Reshaping a minibinder for an A-kinase anchor protein 6-like target

The target sequence came from the A-kinase anchor protein 6-like protein of Neognathae: EFVSKLDELIHWLNEAMETTENWTPPKAETDSLKLYLETHLSFKLNVDSHCALKEAVVEEGRQLLELIVSQKSGLKDMLQMIASQWKELQRQIKRQHSWILRALDIIKAEILATDVSAEDEEGTGSPK

The starting design was a 63-residue minibinder: SEEKERMIRKISSLIRFVRRFMKQIKKQLKEGGSEDARFKRELLRKLKEFLKVLLKVRKKMKQ

Backbone model:
């Protein structure tokens, strides 16, 4: 039933939004990035698994609003909140994308810098 | 040295993680339907480059 779906989605969405409130960029350190990546993908899979529920609630809610002529703003407000929170959730995930990619680049550069230092003496005979 | 062997172990662990993670991402991309497919492709590309670097550095450390 619609009310059951709505309740499930709102409870899940509240928990998802609370999870994102504490997000910080990963440290550019290998063990930290590994855990961050695993957590990120797990969270994203959970969000994706709720996409069908969100689409069903939004469409069924929109259809109910068309049948309700009076100012039943409670349902409209809930649907607007869901749309807003879903959009913000996607924005936060996208911020994590940028943080992950940057951290990986930093770690790669640090490892390459170590390799360049070891290579610095090649062909010149300079001491290390 | 003890530090050099420790670094080799860390790099080897990271290589195993990167390979496992890339396999997982490739599987997710083949199953389709992901809204973040662009991110996953970019991440996969960067992880491939990272793996090449890790293998090169580990080989040099073992010489």
């Amino acid at each position: 039933e619609f009310v059951s779906k709505l309740d499930e989605l709102i409870h899940w969405l509240n928990e998802a939004m609370e999870t994102t409130e504490n997000w910080t960029p990963p440290k550019a350190e290998t063990d930290s990035l590994k855990l961050y990546l695993e957590t990120h993908l797990s969270f994203k899979l959970n969000v994706d698994s709720h996409c069908a529920l969100k689409e069903a609630v939004v469409e069924e809610g929109r259809q109910l609003l068309e049948l309700i002529v009076s100012q039943k703003s409670g349902l409209k407000d809930m649907l607007q909140m869901i749309a807003s929170q879903w959009k913000e959730l996607q924005r936060q995930i996208k911020r994590q994308h940028s943080w992950i990619l940057r951290a990986l680049d930093i770690i790669k550069a640090e490892i390459l810098a170590t390799d360049v230092s070891a290579e610095d003496e090649e062909g010149t005979g300079s001491p290390k | 040295s003890e530090e050099k062997e420790r670094m080799i172990r860390k790099i080897s662990s990271l290589i195993r993680f990167v390979r496992r993670f890339m396999k997982q991402i490739k599987k997710q991309l083949k199953e389709g339907g992901s809204e973040d497919a662009r991110f996953k492709r970019e991440l996969l590309r960067k992880l491939k480059e990272f793996l090449k670097v890790l293998l090169k550095v580990r080989k040099k450390m073992k010489q």

The site lay on the target's helices. One stretch mixed the hydrophobic L37 and L41 with the polar or charged E38, H40, K44 and D48. Another ran from Q90 to D115, with I100, L101, L104, I107 and I111 among charged neighbours. The binder, two helices joined by a loop, began without a reliable predicted position on the target.

All structures and binding outcomes here were computed, not measured. Each trial made one replacement in the template, the best design so far.

Trial 1 set E3K against the template, and predicted binding was a tie. The replacement reversed a charge near the start of the binder's first helix. Neither version docked convincingly, so there were no contacts to compare.

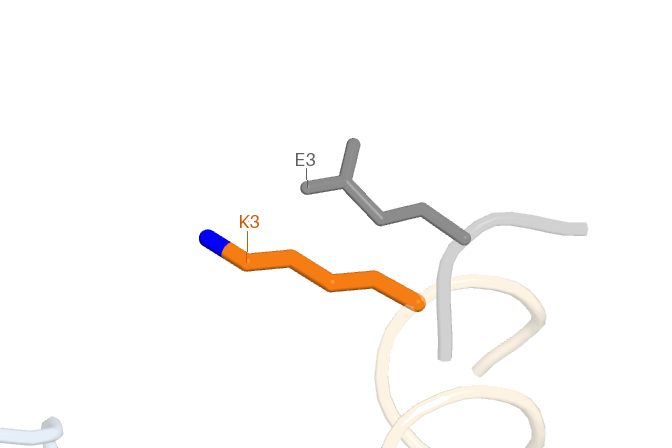
E3K, with no target residue close enough to draw; close-ups show the old side chain in gray, the new one in orange and target residues in blue. Dashes in these pictures mark polar contacts in a single prediction; the text counts only contacts that most of the models share.

In trial 2, the S34G variant was predicted to keep about the template's affinity. Glycine can make a loop more flexible, but the binder's placement stayed uncertain, and serine was retained.

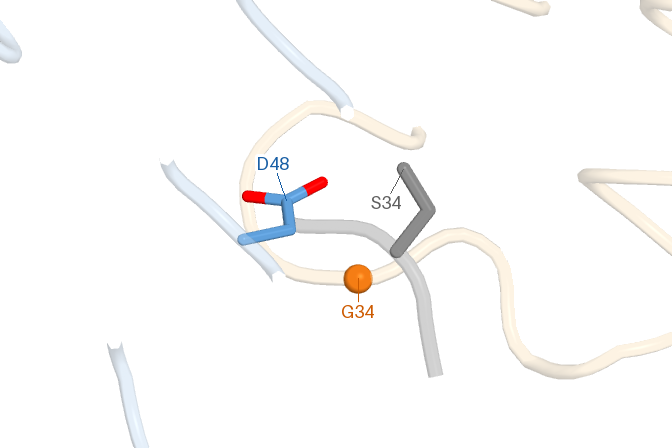
S34G, shown with target D48.

In trial 3, the L43F variant probably bound less strongly, according to the modelling. Phenylalanine added aromatic bulk to the binder's second helix. It may have been harder to accommodate, though neither design had a trustworthy pose to confirm that.

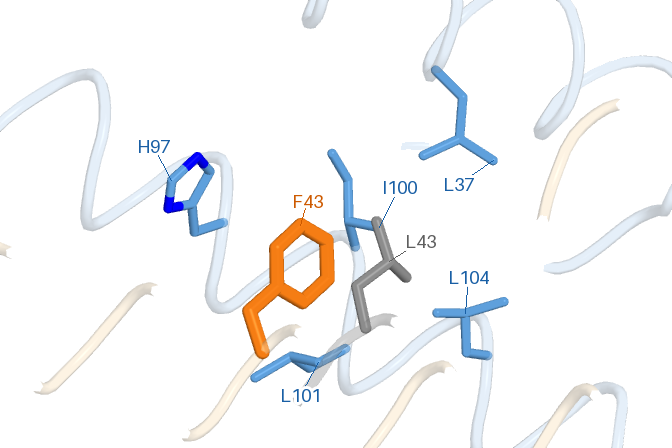
L43F among target L37, H97, I100, L101 and L104.

The computed reading on trial 4, D36P, was a probable loss in affinity. Proline removed a negative charge from the binder's loop and restricted its backbone. With the docking unsettled, the two effects could not be separated.

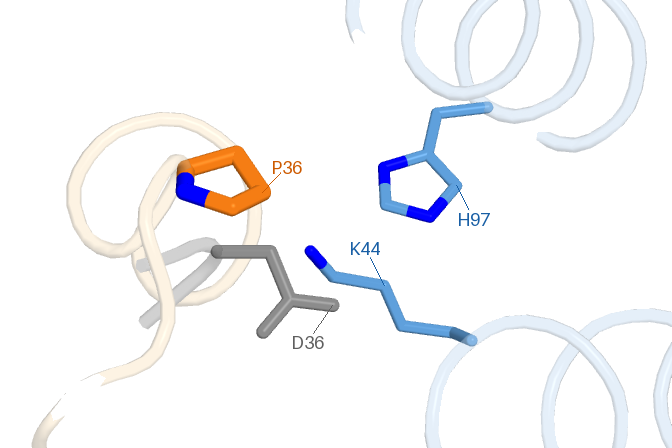
D36P, shown with target K44 and H97.

In trial 5, D36Q appeared to compromise predicted binding, again without a dependable pose. Glutamine lacks proline's rigidity but is also neutral, so the two losses suggested that the aspartate's charge was useful. The starting design remained the template.

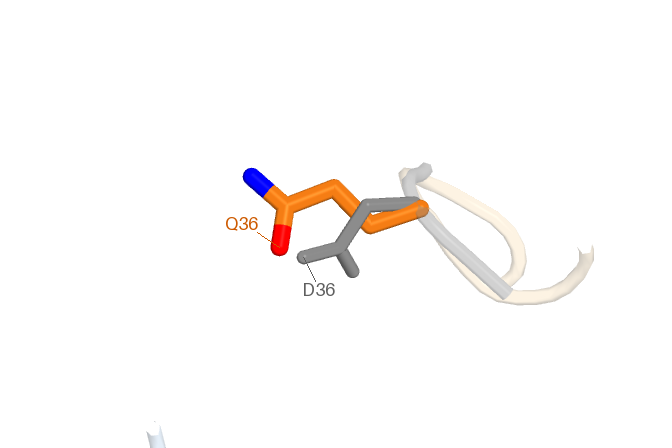
D36Q, with the old binder laid onto the new pose and no target residue close enough to draw.

Trial 6 compared Q24K with the template, and the variant had a large advantage in predicted binding. The binder now took up a well-defined position. Its new lysine, on the first helix, formed a salt bridge with target E38 and rested against target L41. Lysine plausibly suited this spot because its charged tip could meet the acid while its hydrocarbon stem covered the leucine. This variant became the template.

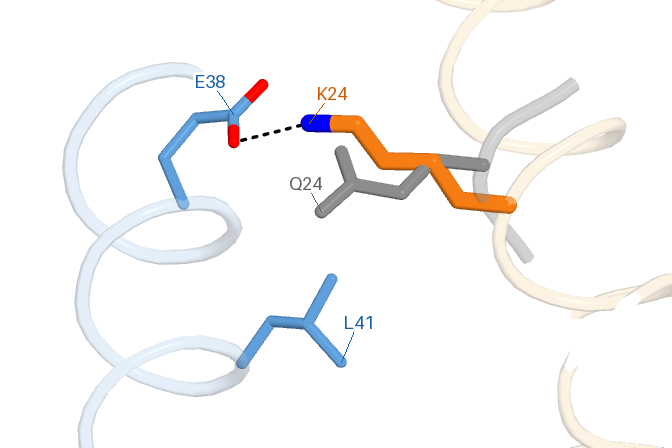
Q24K beside target E38 and L41.

In trial 7, the L43Y variant was predicted to lose a great deal of affinity. Binder L43 had sat against target L101, and with tyrosine the complex no longer had a reliable arrangement. Since phenylalanine had also done worse here, the likely problem was the size or shape of an aromatic ring. Leucine stayed.

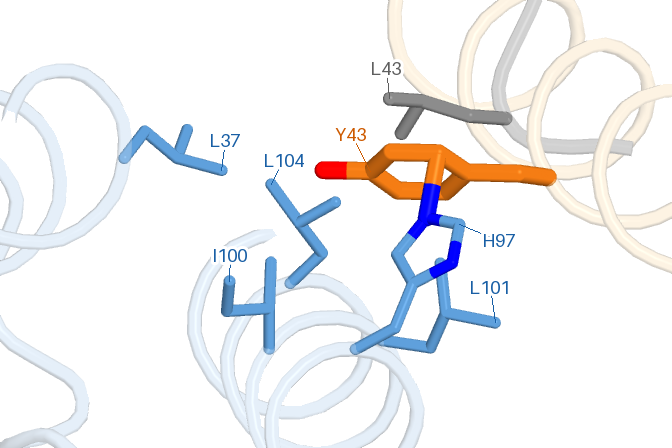
L43Y among target L37, H97, I100, L101 and L104.

In trial 8, the V57K variant probably bound more strongly, as modelled. Late in the binder's second helix, valine had touched target I111 and D115, while lysine kept only I111. Elsewhere, binder K60 lost contact with target E119, and binder D36 no longer sat close to the like-charged target D48. Less repulsion may have helped, as may a positive charge near an acidic patch, but the lysine made no salt bridge and the contacts did not fully explain the gain. V57K joined the template.

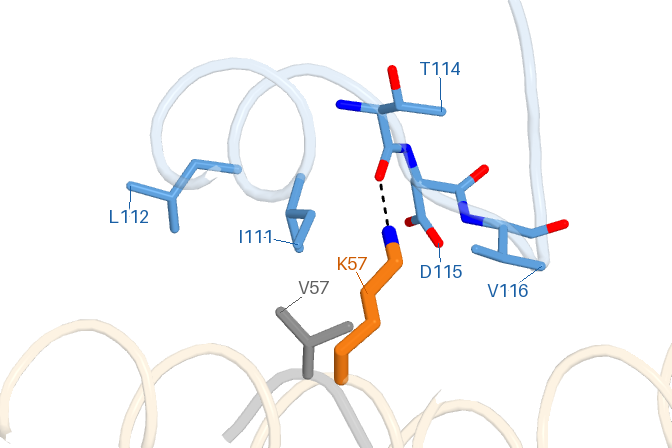
V57K with target I111, L112, T114, D115 and V116.

For trial 9, F39H, the prediction was a probable large loss in affinity. Early in the binder's second helix, phenylalanine had lain against target H97, I100 and L101. Histidine kept H97 and hydrogen-bonded to both it and target H40, while binder E42 also gained a hydrogen bond to H97. However, binder L43 lost target L101, and binder K46 lost its packing against target D105. The new polar contacts apparently could not make up for the lost packing, and the replacement was dropped.

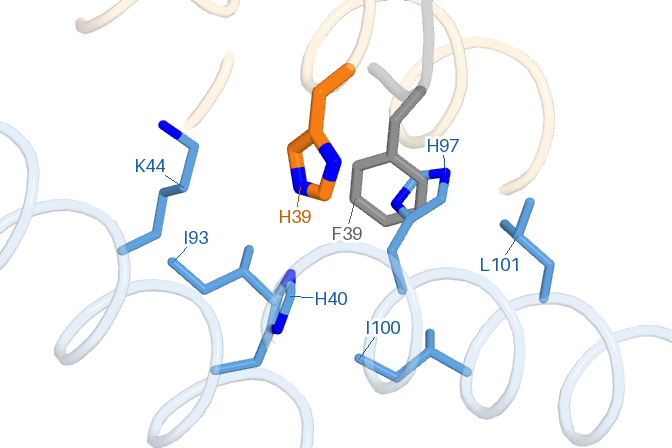
F39H with target H40, K44, I93, H97, I100 and L101.

In trial 10, F50W appeared neutral for predicted binding. On the binder's second helix, tryptophan kept phenylalanine's contacts with target L104, I107 and K108, traded target I111 for L33, and hydrogen-bonded to the L104 backbone. Binder E49 gained a salt bridge with target K108, but binder L47 and K57 lost their contacts with target L104 and I111, respectively. The larger ring seemed to gain at its neighbours' expense, and phenylalanine stayed.

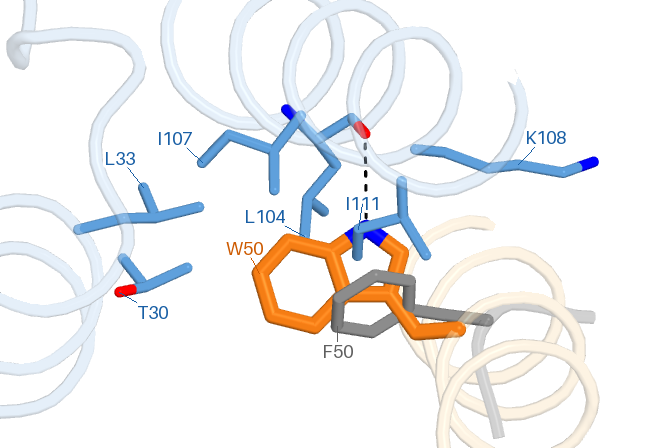
F50W with target T30, L33, L104, I107, K108 and I111.

Trial 11 matched K40Y against the template, and predicted binding favored the variant. The lysine, early in the binder's second helix, had made no lasting contact with the target. Tyrosine nestled against target H40, L41 and K44 and hydrogen-bonded to that histidine. A ring with a polar tip likely suited this mixed surface, and removing a positive charge near target K44 may also have helped. K40Y was carried forward.

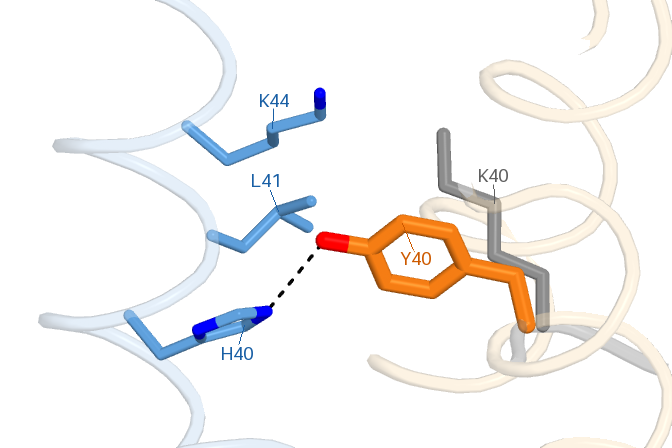
K40Y beside target H40, L41 and K44.

In trial 12, the S34G variant, now made on the updated template, was expected to keep about the same affinity. Neither serine nor glycine engaged the target consistently from this loop position, which fitted the lack of an effect. The template was unchanged.

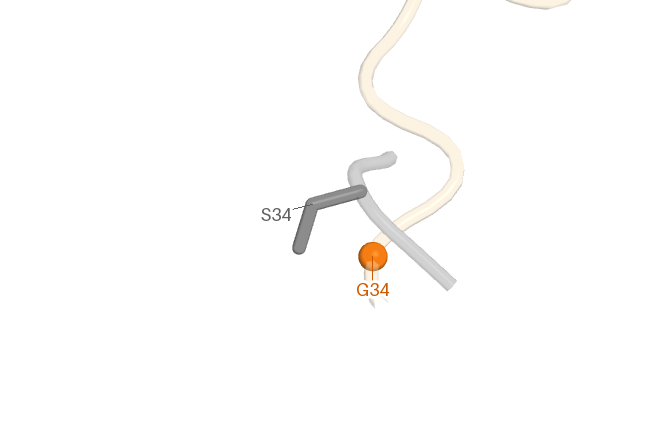
S34G, with no target residue close enough to draw.

In trial 13, the F39Y variant probably bound about as strongly as the template, by prediction. Tyrosine gave up target I100 and L101, lay against target H40, K44 and H97, and made hydrogen bonds to both histidines, reaching H97 through its backbone. Meanwhile, binder Y40 lost its own hydrogen bond to target H40, and binder D36 lost packing and came close to target D48. Histidine had also given up I100 and L101, so that loss alone could not explain its much poorer result. A large, less polar ring may have been what mattered. Phenylalanine stayed.

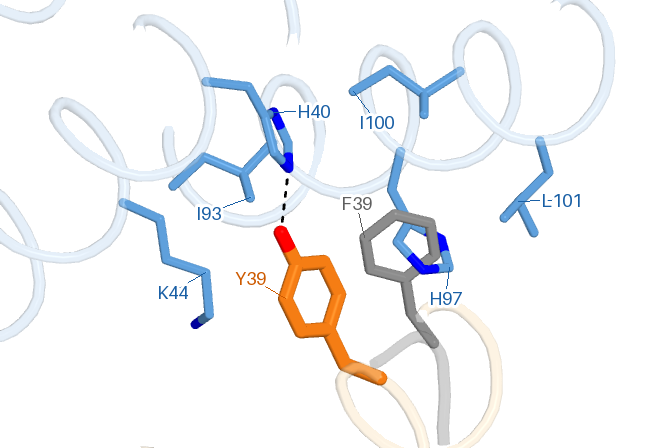
F39Y with target H40, K44, I93, H97, I100 and L101.

The computed verdict on trial 14, L47Q, was a probable steep loss in affinity. Midway along the binder's second helix, leucine had pressed against target L104. Glutamine only grazed target L37 and L104, and binder F50 lost its hold on L104 too. A polar amide was presumably a poor match for this hydrophobic patch, and leucine was retained.

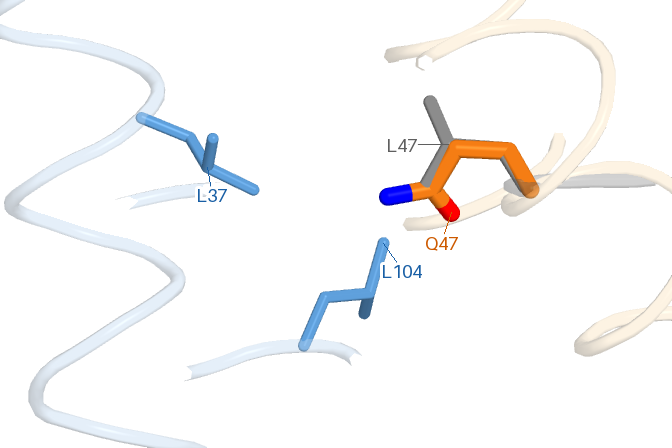
L47Q with target L37 and L104.

In trial 15, E35D appeared to leave predicted binding about the same. Glutamate in the binder's loop had only brushed target K44 and Q90, whereas the shorter aspartate formed a salt bridge with K44. Charge pairs exposed to water often add little, which may have been the case here. The replacement was not kept.

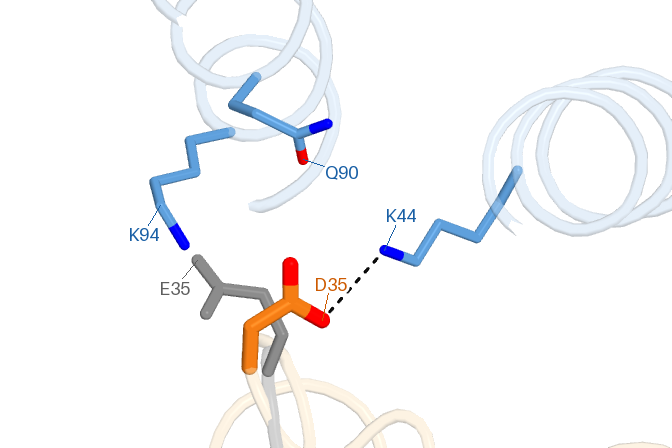
E35D with target K44, Q90 and K94.

Trial 16 set K46Y against the template, and predicted binding was a tie. On the binder's second helix, both side chains touched target L101 and D105, but only lysine formed a salt bridge with D105. Binder F39 exchanged target I100 for K44 and I93, while binder D36 lost packing and approached target D48. The changes seemed to balance, suggesting that this salt bridge was dispensable when a large side chain covered the same surface. Lysine stayed.

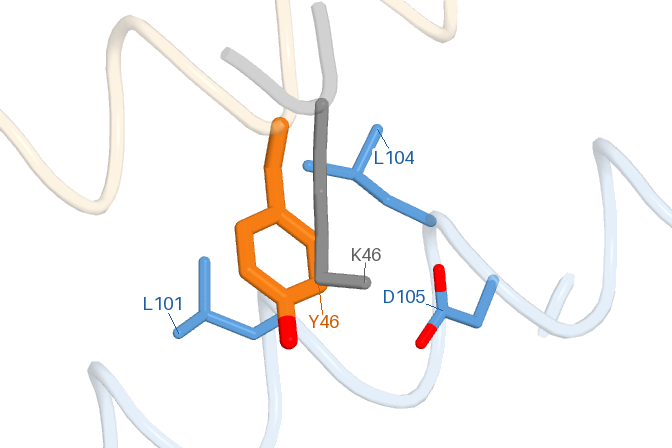
K46Y with target L101, L104 and D105.

The best design overall was Q24K+K40Y+V57K, predicted to bind far better than the start: SEEKERMIRKISSLIRFVRRFMKKIKKQLKEGGSEDARFYRELLRKLKEFLKVLLKKRKKMKQ

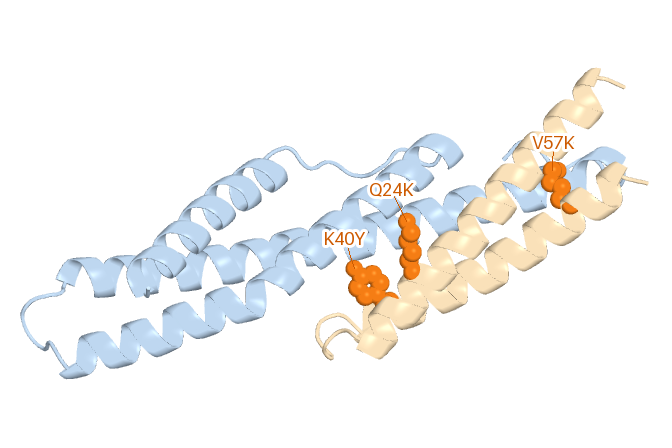
The final complex, with the target in pale blue, the binder in pale orange and the side chains of Q24K+K40Y+V57K as orange spheres.

The predictions favored a hydrophobic binder face edged with complementary charges. On the first helix, binder L14, F17, F21 and I25 covered the target from T30 to L41, though none was varied. The largest gain came from lysine at binder position 24, within reach of target E38 and L41. On the second helix, binder F39, L43, L47, F50 and V53 followed the target's hydrophobic strip from I100 to L112. The favored choices along this helix were leucine at 43 and 47, phenylalanine or tyrosine at 39, phenylalanine or tryptophan at 50, tyrosine at 40 and lysine at 57. In the loop, aspartate was preferred at 36, where it ended up paired with target K44 and K94.

The predictions argued against aromatic bulk at binder position 43, histidine at 39, a polar amide at 47 and removing the acid at 36. An extra hydrogen bond or salt bridge did not by itself improve modelled binding, whereas the gains at 24 and 40 each came from a side chain that made a polar contact and packed against the target as well.